# Tuning a helical minibinder against Clostridium LexA

This site on the LexA repressor from Clostridium poses a problem of mixed chemistry. Its helices and adjoining loops present isoleucine, valine and proline side chains interspersed with lysine, arginine and glutamate. A binder has to cover the greasy parts without stranding charged groups away from water or a partner.

The target sequence, possibly a single domain of the protein, is: MLTEKQKEIFDIIKNYIENKKIPPTVREICKLSGISSTSAIRGYINKLEKEVYILKEKGCCRSIRIQKIS

The starting design, a 75-residue minibinder, is: PSEEELRRRELIREAIDDMMLLILSAIIIRETGLSSPEVKARIISQAESIVDAAKSYGADLSPEEDYVKSLLLNQ

Structure prediction before any mutation:
Amino acid sequence: MLTEKQKEIFDIIKNYIENKKIPPTVREICKLSGISSTSAIRGYINKLEKEVYILKEKGCCRSIRIQKIS
Amino acid sequence: PSEEELRRRELIREAIDDMMLLILSAIIIRETGLSSPEVKARIISQAESIVDAAKSYGADLSPEEDYVKSLLLNQ
């Protein structure tokens, strides 16, 4: 399960890709999230990667728990 | 460390940050079904550019590029 801040970053990236058809840059995520530290954004990105990788390890029947944070 | 060396280190860190973002973007595309071939091609192209830039600074991010490709191509 993603924390509230992790979900915020995930949604920013997802929506940006849907709307712009390109991935955002770290600088763009800083603007959109209001987080001024690229180091902090890198930390969230790394944690999100690990959380999604764990879900992949559970196979195709995995719950989409990152979608169920609300 | 010299001013030139400090700048080189900063450029490598930026390349690493950009590559980490591409990895996460690839994961999100795969998990959410945002599987436009155009978006995948752009991410792969961006990863290649980051690898080239990082090499000019003295860093090898080819393993990270390979990971991005594997995420998008289901290898």

All structures and effects described here come from a structural model and remain predictions, untested by experiment. Each mutant changes one binder residue and is compared with the working design, the best sequence up to that point.

## 1. Mutant E31M

With E31M in place, predicted binding stays about level. Binder Glu31, in helix 1, rests against target Val52. Methionine keeps that contact and also reaches target Lys56, but exchanging a charge for a flexible nonpolar chain brings no clear benefit, so glutamate stays.

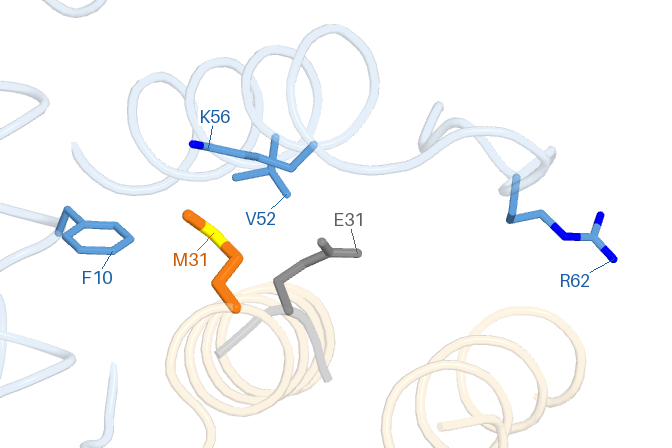
E31M is shown near target Phe10, Val52, Lys56 and Arg62, with the old side chain gray, the new one orange and target residues blue. Throughout, dashed lines are the polar contacts of just the one model drawn; some don't hold up in repeat predictions, and the text doesn't count them.

## 2. Mutant S25F

S25F is likely detrimental to binding, relative to the working design. Binder Ser25, in helix 1, only grazes target Ile13, Ile17 and Pro23. These nonpolar neighbours would suit phenylalanine chemically, yet the mutant cannot be placed reliably on the target. The ring is probably too big for the gap.

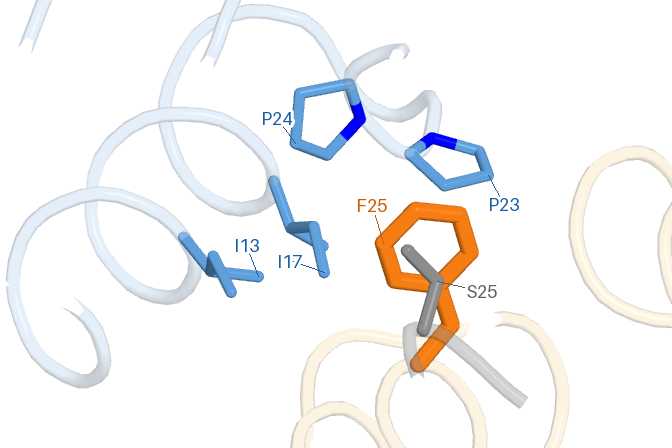
S25F is shown with target Ile13, Ile17, Pro23 and Pro24.

## 3. Mutant L21Y

If the binder carries L21Y, it is expected to bind less strongly. Binder Leu21, in helix 1, nestles among target Ile13, Pro24, Thr25, Val26, Ile29 and Ile45. With tyrosine, no dependable binding geometry emerges. A hollow that fits leucine may not accept a long, rigid ring tipped with a hydroxyl.

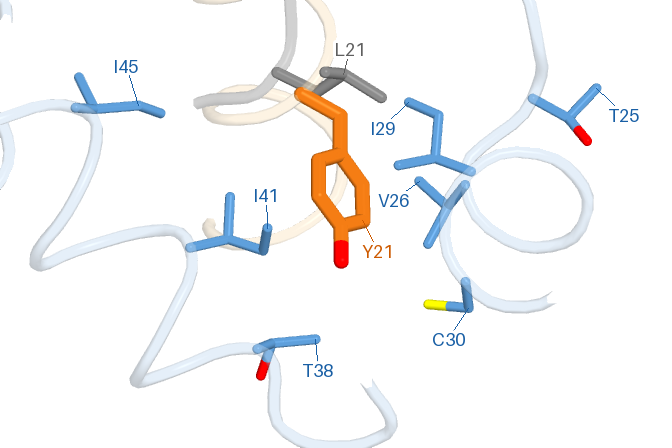
L21Y is shown with target Thr25, Val26, Ile29, Cys30, Thr38, Ile41 and Ile45.

## 4. Mutant I16R

Mutant I16R behaves in the model much like the working design. Neither isoleucine nor arginine at this helix 1 position makes a lasting contact with the target, which probably explains why so different a side chain matters so little. Isoleucine is retained.

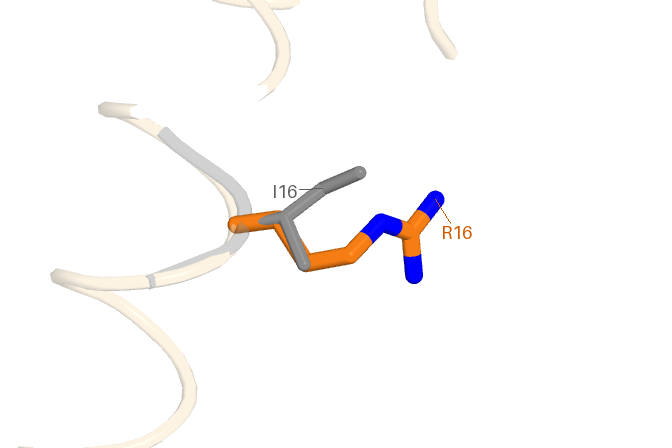
I16R is shown with the old binder overlaid on the new pose and no target residue near enough to draw.

## 5. Mutant S25Q

S25Q makes predicted binding weaker. Where the binder's serine brushes target Ile13, Ile17 and Pro23, glutamine leaves the pose uncertain. An aromatic and a flexible polar replacement have both fared worse than serine, which points to their shared feature, greater size, as the cause.

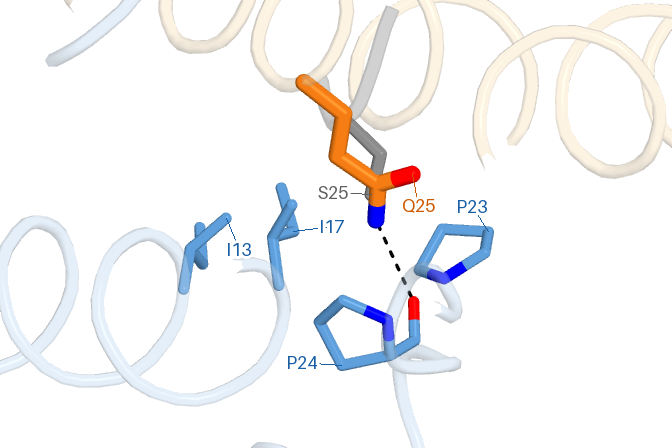
S25Q is shown with target Ile13, Ile17, Pro23 and Pro24.

## 6. Mutant R42W

Versus the working design, R42W is predicted to bind about equally well. Binder Arg42, in helix 2, hydrogen-bonds to the backbone of target Lys21 and leans on target Ile22. Tryptophan gives up the hydrogen bond but covers target Ile22 and Pro23. Meanwhile binder Ser25 settles against target Pro23, and binder Glu31 forms a salt bridge with target Lys56. Gains and losses seem to cancel, and arginine stays.

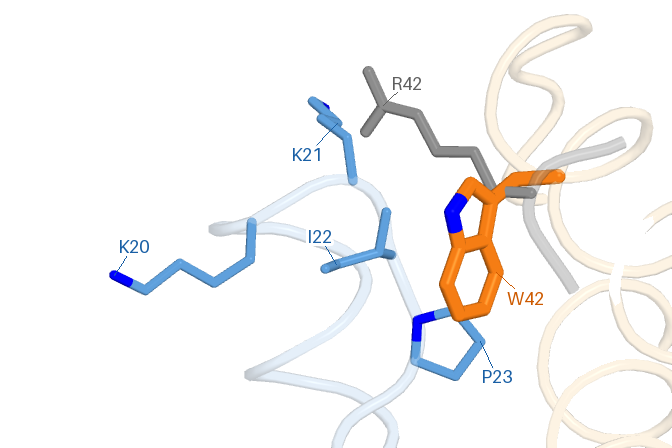
R42W is shown with target Lys20, Lys21, Ile22 and Pro23.

## 7. Mutant I16A

With I16A in place, computed binding hardly moves. Alanine just skims target Ile66, where isoleucine had no stable contact, and binder Ile27 picks up target Tyr53. Position 16 appears to tolerate small and large side chains alike, and the working design is unchanged.

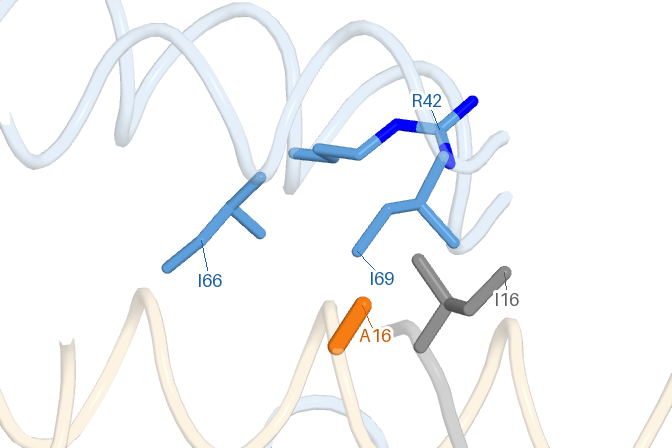
I16A is shown with target Arg42, Ile66 and Ile69.

## 8. Mutant L22Y

L22Y is likely neutral for binding and is not adopted. Leucine and tyrosine at this helix 1 position both lie against target Pro23, whose ring can pair with aliphatic or aromatic surfaces. Binder Met20, Ser25 and Ile27 gain contacts with target Ile66, Pro23 and Tyr53 respectively, while binder Leu21 loses target Val26, with no evident net effect.

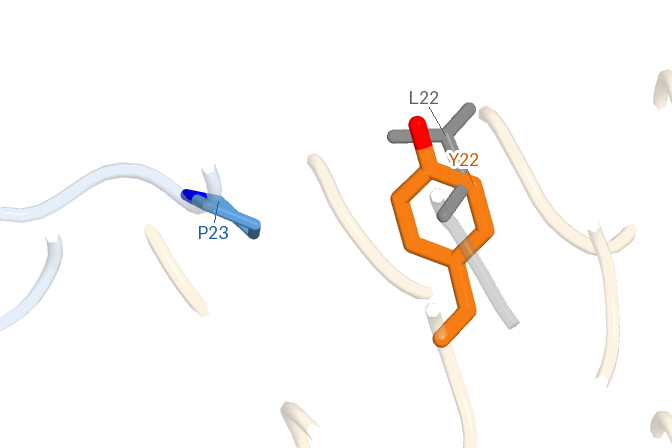
L22Y is shown with target Pro23.

## 9. Mutant M20Q

If the binder carries M20Q, it is predicted to bind more strongly. Binder Met20, in helix 1, sits against target Asn46, whereas glutamine lies against target Ile66. An amide may suit this partly polar area better, although no new hydrogen bond appears and the contacts alone do not explain the gain. M20Q joins the working design.

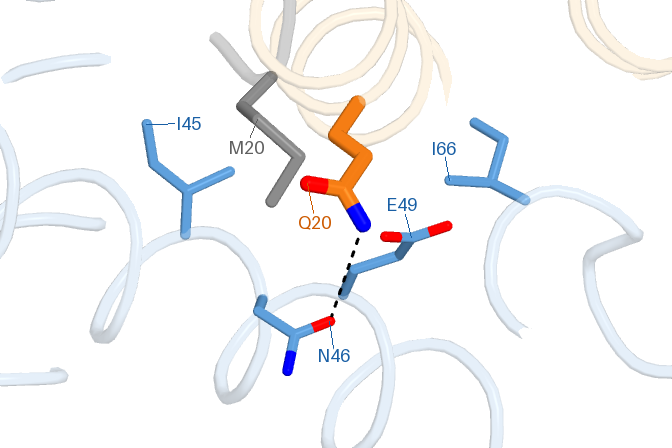
M20Q is shown with target Ile45, Asn46, Glu49 and Ile66.

## 10. Mutant S62G

Mutant S62G is modelled as roughly equivalent to the working design. Binder position 62, in helix 3, has no persistent target contact as serine or glycine. Any flexibility that glycine adds seems unimportant to the interface, and serine is kept.

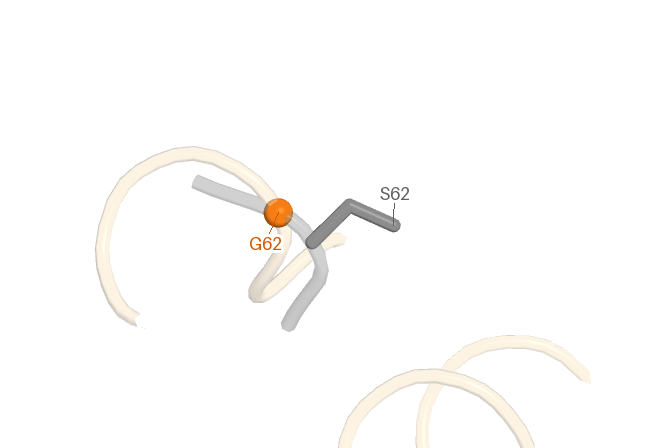
S62G is shown with no target residue close enough to include.

## 11. Mutant D18E

D18E makes predicted binding much stronger. Binder Asp18, in helix 1, has no steady hold on the target. Glutamate, one methylene longer, lies against target Thr25 and Val26 and hydrogen-bonds to the Val26 backbone. The charge is the same, so reach is the probable explanation: the carboxylate can now meet a backbone NH. Binder Leu34 loses contact with target Lys14, apparently a small price. D18E is carried forward.

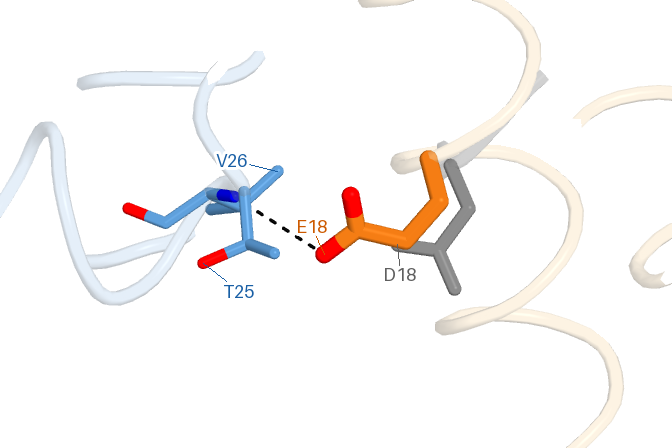
D18E is shown with target Thr25 and Val26.

## 12. Mutant I43Y

Versus the working design, I43Y is expected to bind far worse. Binder Ile43, in helix 2, contacts target Pro23, and tyrosine adds target Ile22. Binder Ser25 and Ile28 also gain contacts around target Ile17. However, binder Leu24 loses target Ile13 and Ile45, and binder Ile27 loses target Val52. The larger ring may pry helix 1 out of its seat, so that extra contact in one place costs more valuable packing in another.

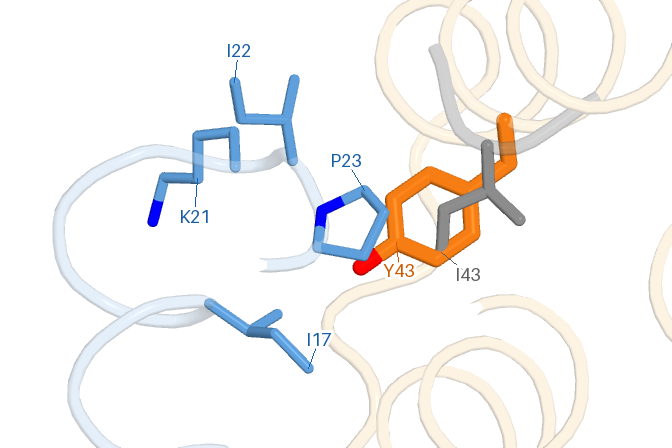
I43Y is shown with target Ile17, Lys21, Ile22 and Pro23.

## 13. Mutant L24Q

With L24Q in place, predicted binding falls sharply. Binder Leu24, in helix 1, fits against target Ile13, Ile45, Leu48 and Glu49. The glutamine mutant has no trustworthy pose. Its amide would probably have to shed water in a largely nonpolar patch without finding enough hydrogen bonds in return.

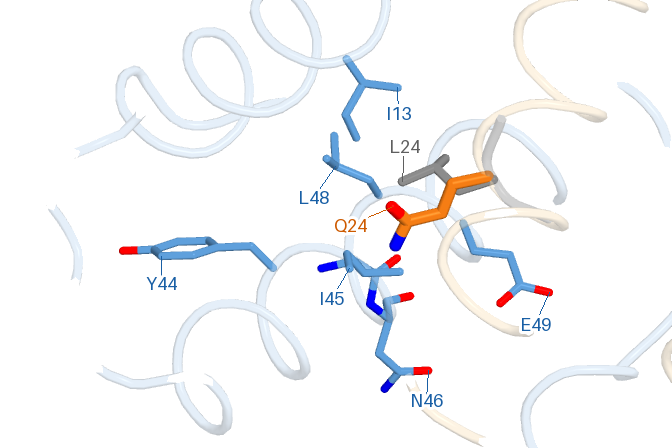
L24Q is shown overlaid on the earlier design's pose, with target Ile13, Tyr44, Ile45, Asn46, Leu48 and Glu49.

## 14. Mutant V39I

V39I is likely beneficial for binding, relative to the working design. Valine and isoleucine at this helix 2 position both touch target Ile17 and Lys21, and the extra carbon plausibly fills the space more snugly. Binder Glu38 gains contact with target Lys21, while binder Leu24 loses target Ile13 and binder Glu31 loses target Lys56. V39I enters the working design.

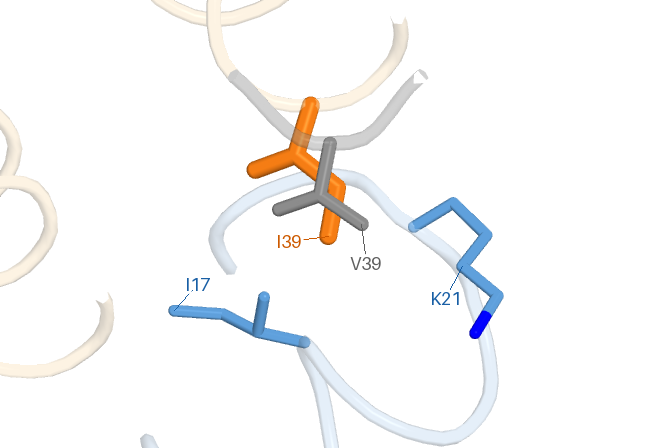
V39I is shown with target Ile17 and Lys21.

## 15. Mutant L34F

If the binder carries L34F, it is expected to bind much less strongly. Binder Leu34, in the loop after helix 1, rests on target Glu18. Phenylalanine does too, but the whole binder shifts. Binder Gln20 gains a hydrogen bond to target Asn46, and binder Leu21 and Glu31 reach target Pro24 and Lys56 respectively, while binder Glu38 leaves target Lys21. The ring may force a poorer overall fit, though these contacts do not account for so large a drop.

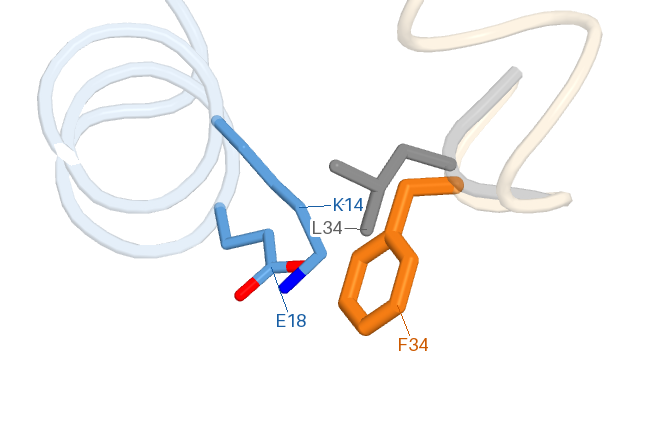
L34F is shown with target Lys14 and Glu18.

## 16. Mutant I39E

Mutant I39E behaves in the model as a badly compromised binder. Glutamate keeps isoleucine's contact with target Lys21 but forms no salt bridge, and it loses target Ile17. Farther away, binder Glu18 loses target Thr25 and Val26, including the backbone hydrogen bond, while binder Ile23 gains target Glu49. Despite the nearby lysine, position 39 seems to need a nonpolar side chain.

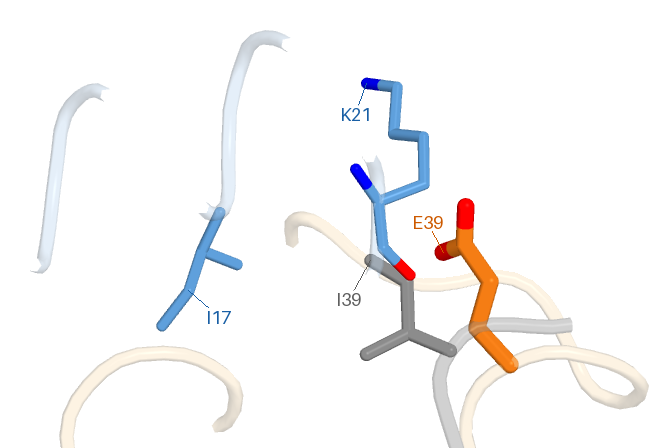
I39E is shown with target Ile17 and Lys21.

## 17. Mutant E18Y

E18Y makes predicted binding much weaker. Tyrosine retains neither the binder glutamate's packing on target Thr25 and Val26 nor its backbone hydrogen bond. Binder Arg13 and Leu21 also lose target Arg42 and Ile13 respectively, although binder Leu34 regains target Lys14. Since aspartate appears too short and tyrosine finds no grip, this position probably needs an acceptor at just the right distance.

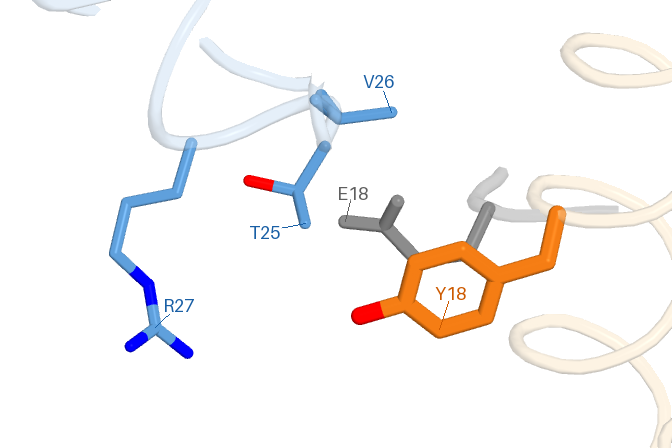
E18Y is shown with target Thr25, Val26 and Arg27.

## 18. Mutant L21G

Versus the working design, L21G is predicted to bind far worse. Leucine fills the hollow lined by target Ile13, Thr25, Val26, Ile29 and Ile45, whereas glycine scarcely reaches Val26. The pose shifts, and binder Arg13 and Asp17 lose their packing on target Arg42. New contacts from binder Asp17, Leu24 and Leu34 to target Thr38, Ile13 and Ile17 respectively do not compensate. Together with L21Y, this suggests that the hollow needs filling but has limited room. Glycine may also loosen the helix.

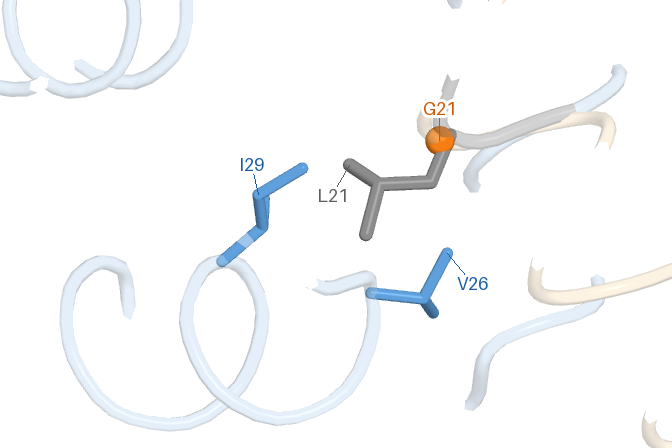
L21G is shown with the old binder overlaid on the new pose, beside target Val26 and Ile29.

## What the target asks of a binder

The best design combines M20Q, D18E and V39I. It is predicted to bind far better than the starting design, with a confidently modelled interface.

Its sequence is: PSEEELRRRELIREAIDEMQLLILSAIIIRETGLSSPEIKARIISQAESIVDAAKSYGADLSPEEDYVKSLLLNQ

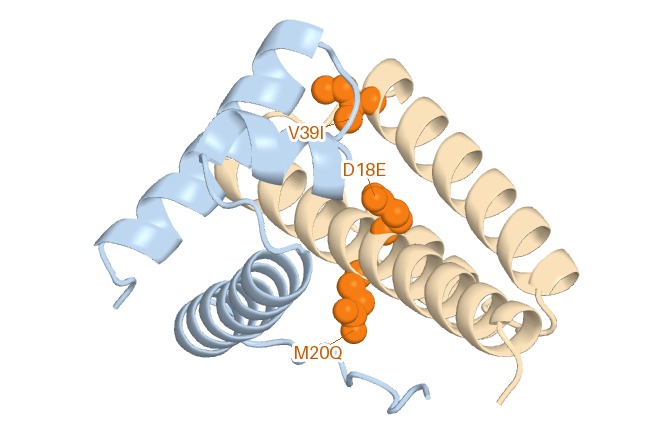
The whole final complex is shown with the target pale blue, the binder pale orange and the side chains that differ from the start as orange spheres.

The predictions favor an interface built on binder helix 1, with Leu21 in the hollow around target Val26, Ile29 and Ile45, and Leu24 against target Ile45 and Leu48. Beside this nonpolar core, they favor glutamate at binder position 18, long enough to reach the backbone of target Val26. Binder Ile27, Ile28 and Ile29 extend the packing, and binder Asp17 forms a salt bridge with target Arg42, though these positions were not varied.

In the supporting positions, the predictions prefer glutamine to methionine at binder 20, isoleucine at 39 against target Ile17 and Lys21, and a small residue at 25. Binder positions 16, 22, 31, 42 and 62 tolerate the substitutions tried, without clear gain.

The changes to avoid, as modelled, are aromatic rings at binder positions 18, 21, 25, 34 and 43, polar side chains in place of Leu24 or Ile39, and removal of the side chain at 21. Overall, the predictions favor side chains matched in length and polarity to their surroundings over those that simply touch more of the target.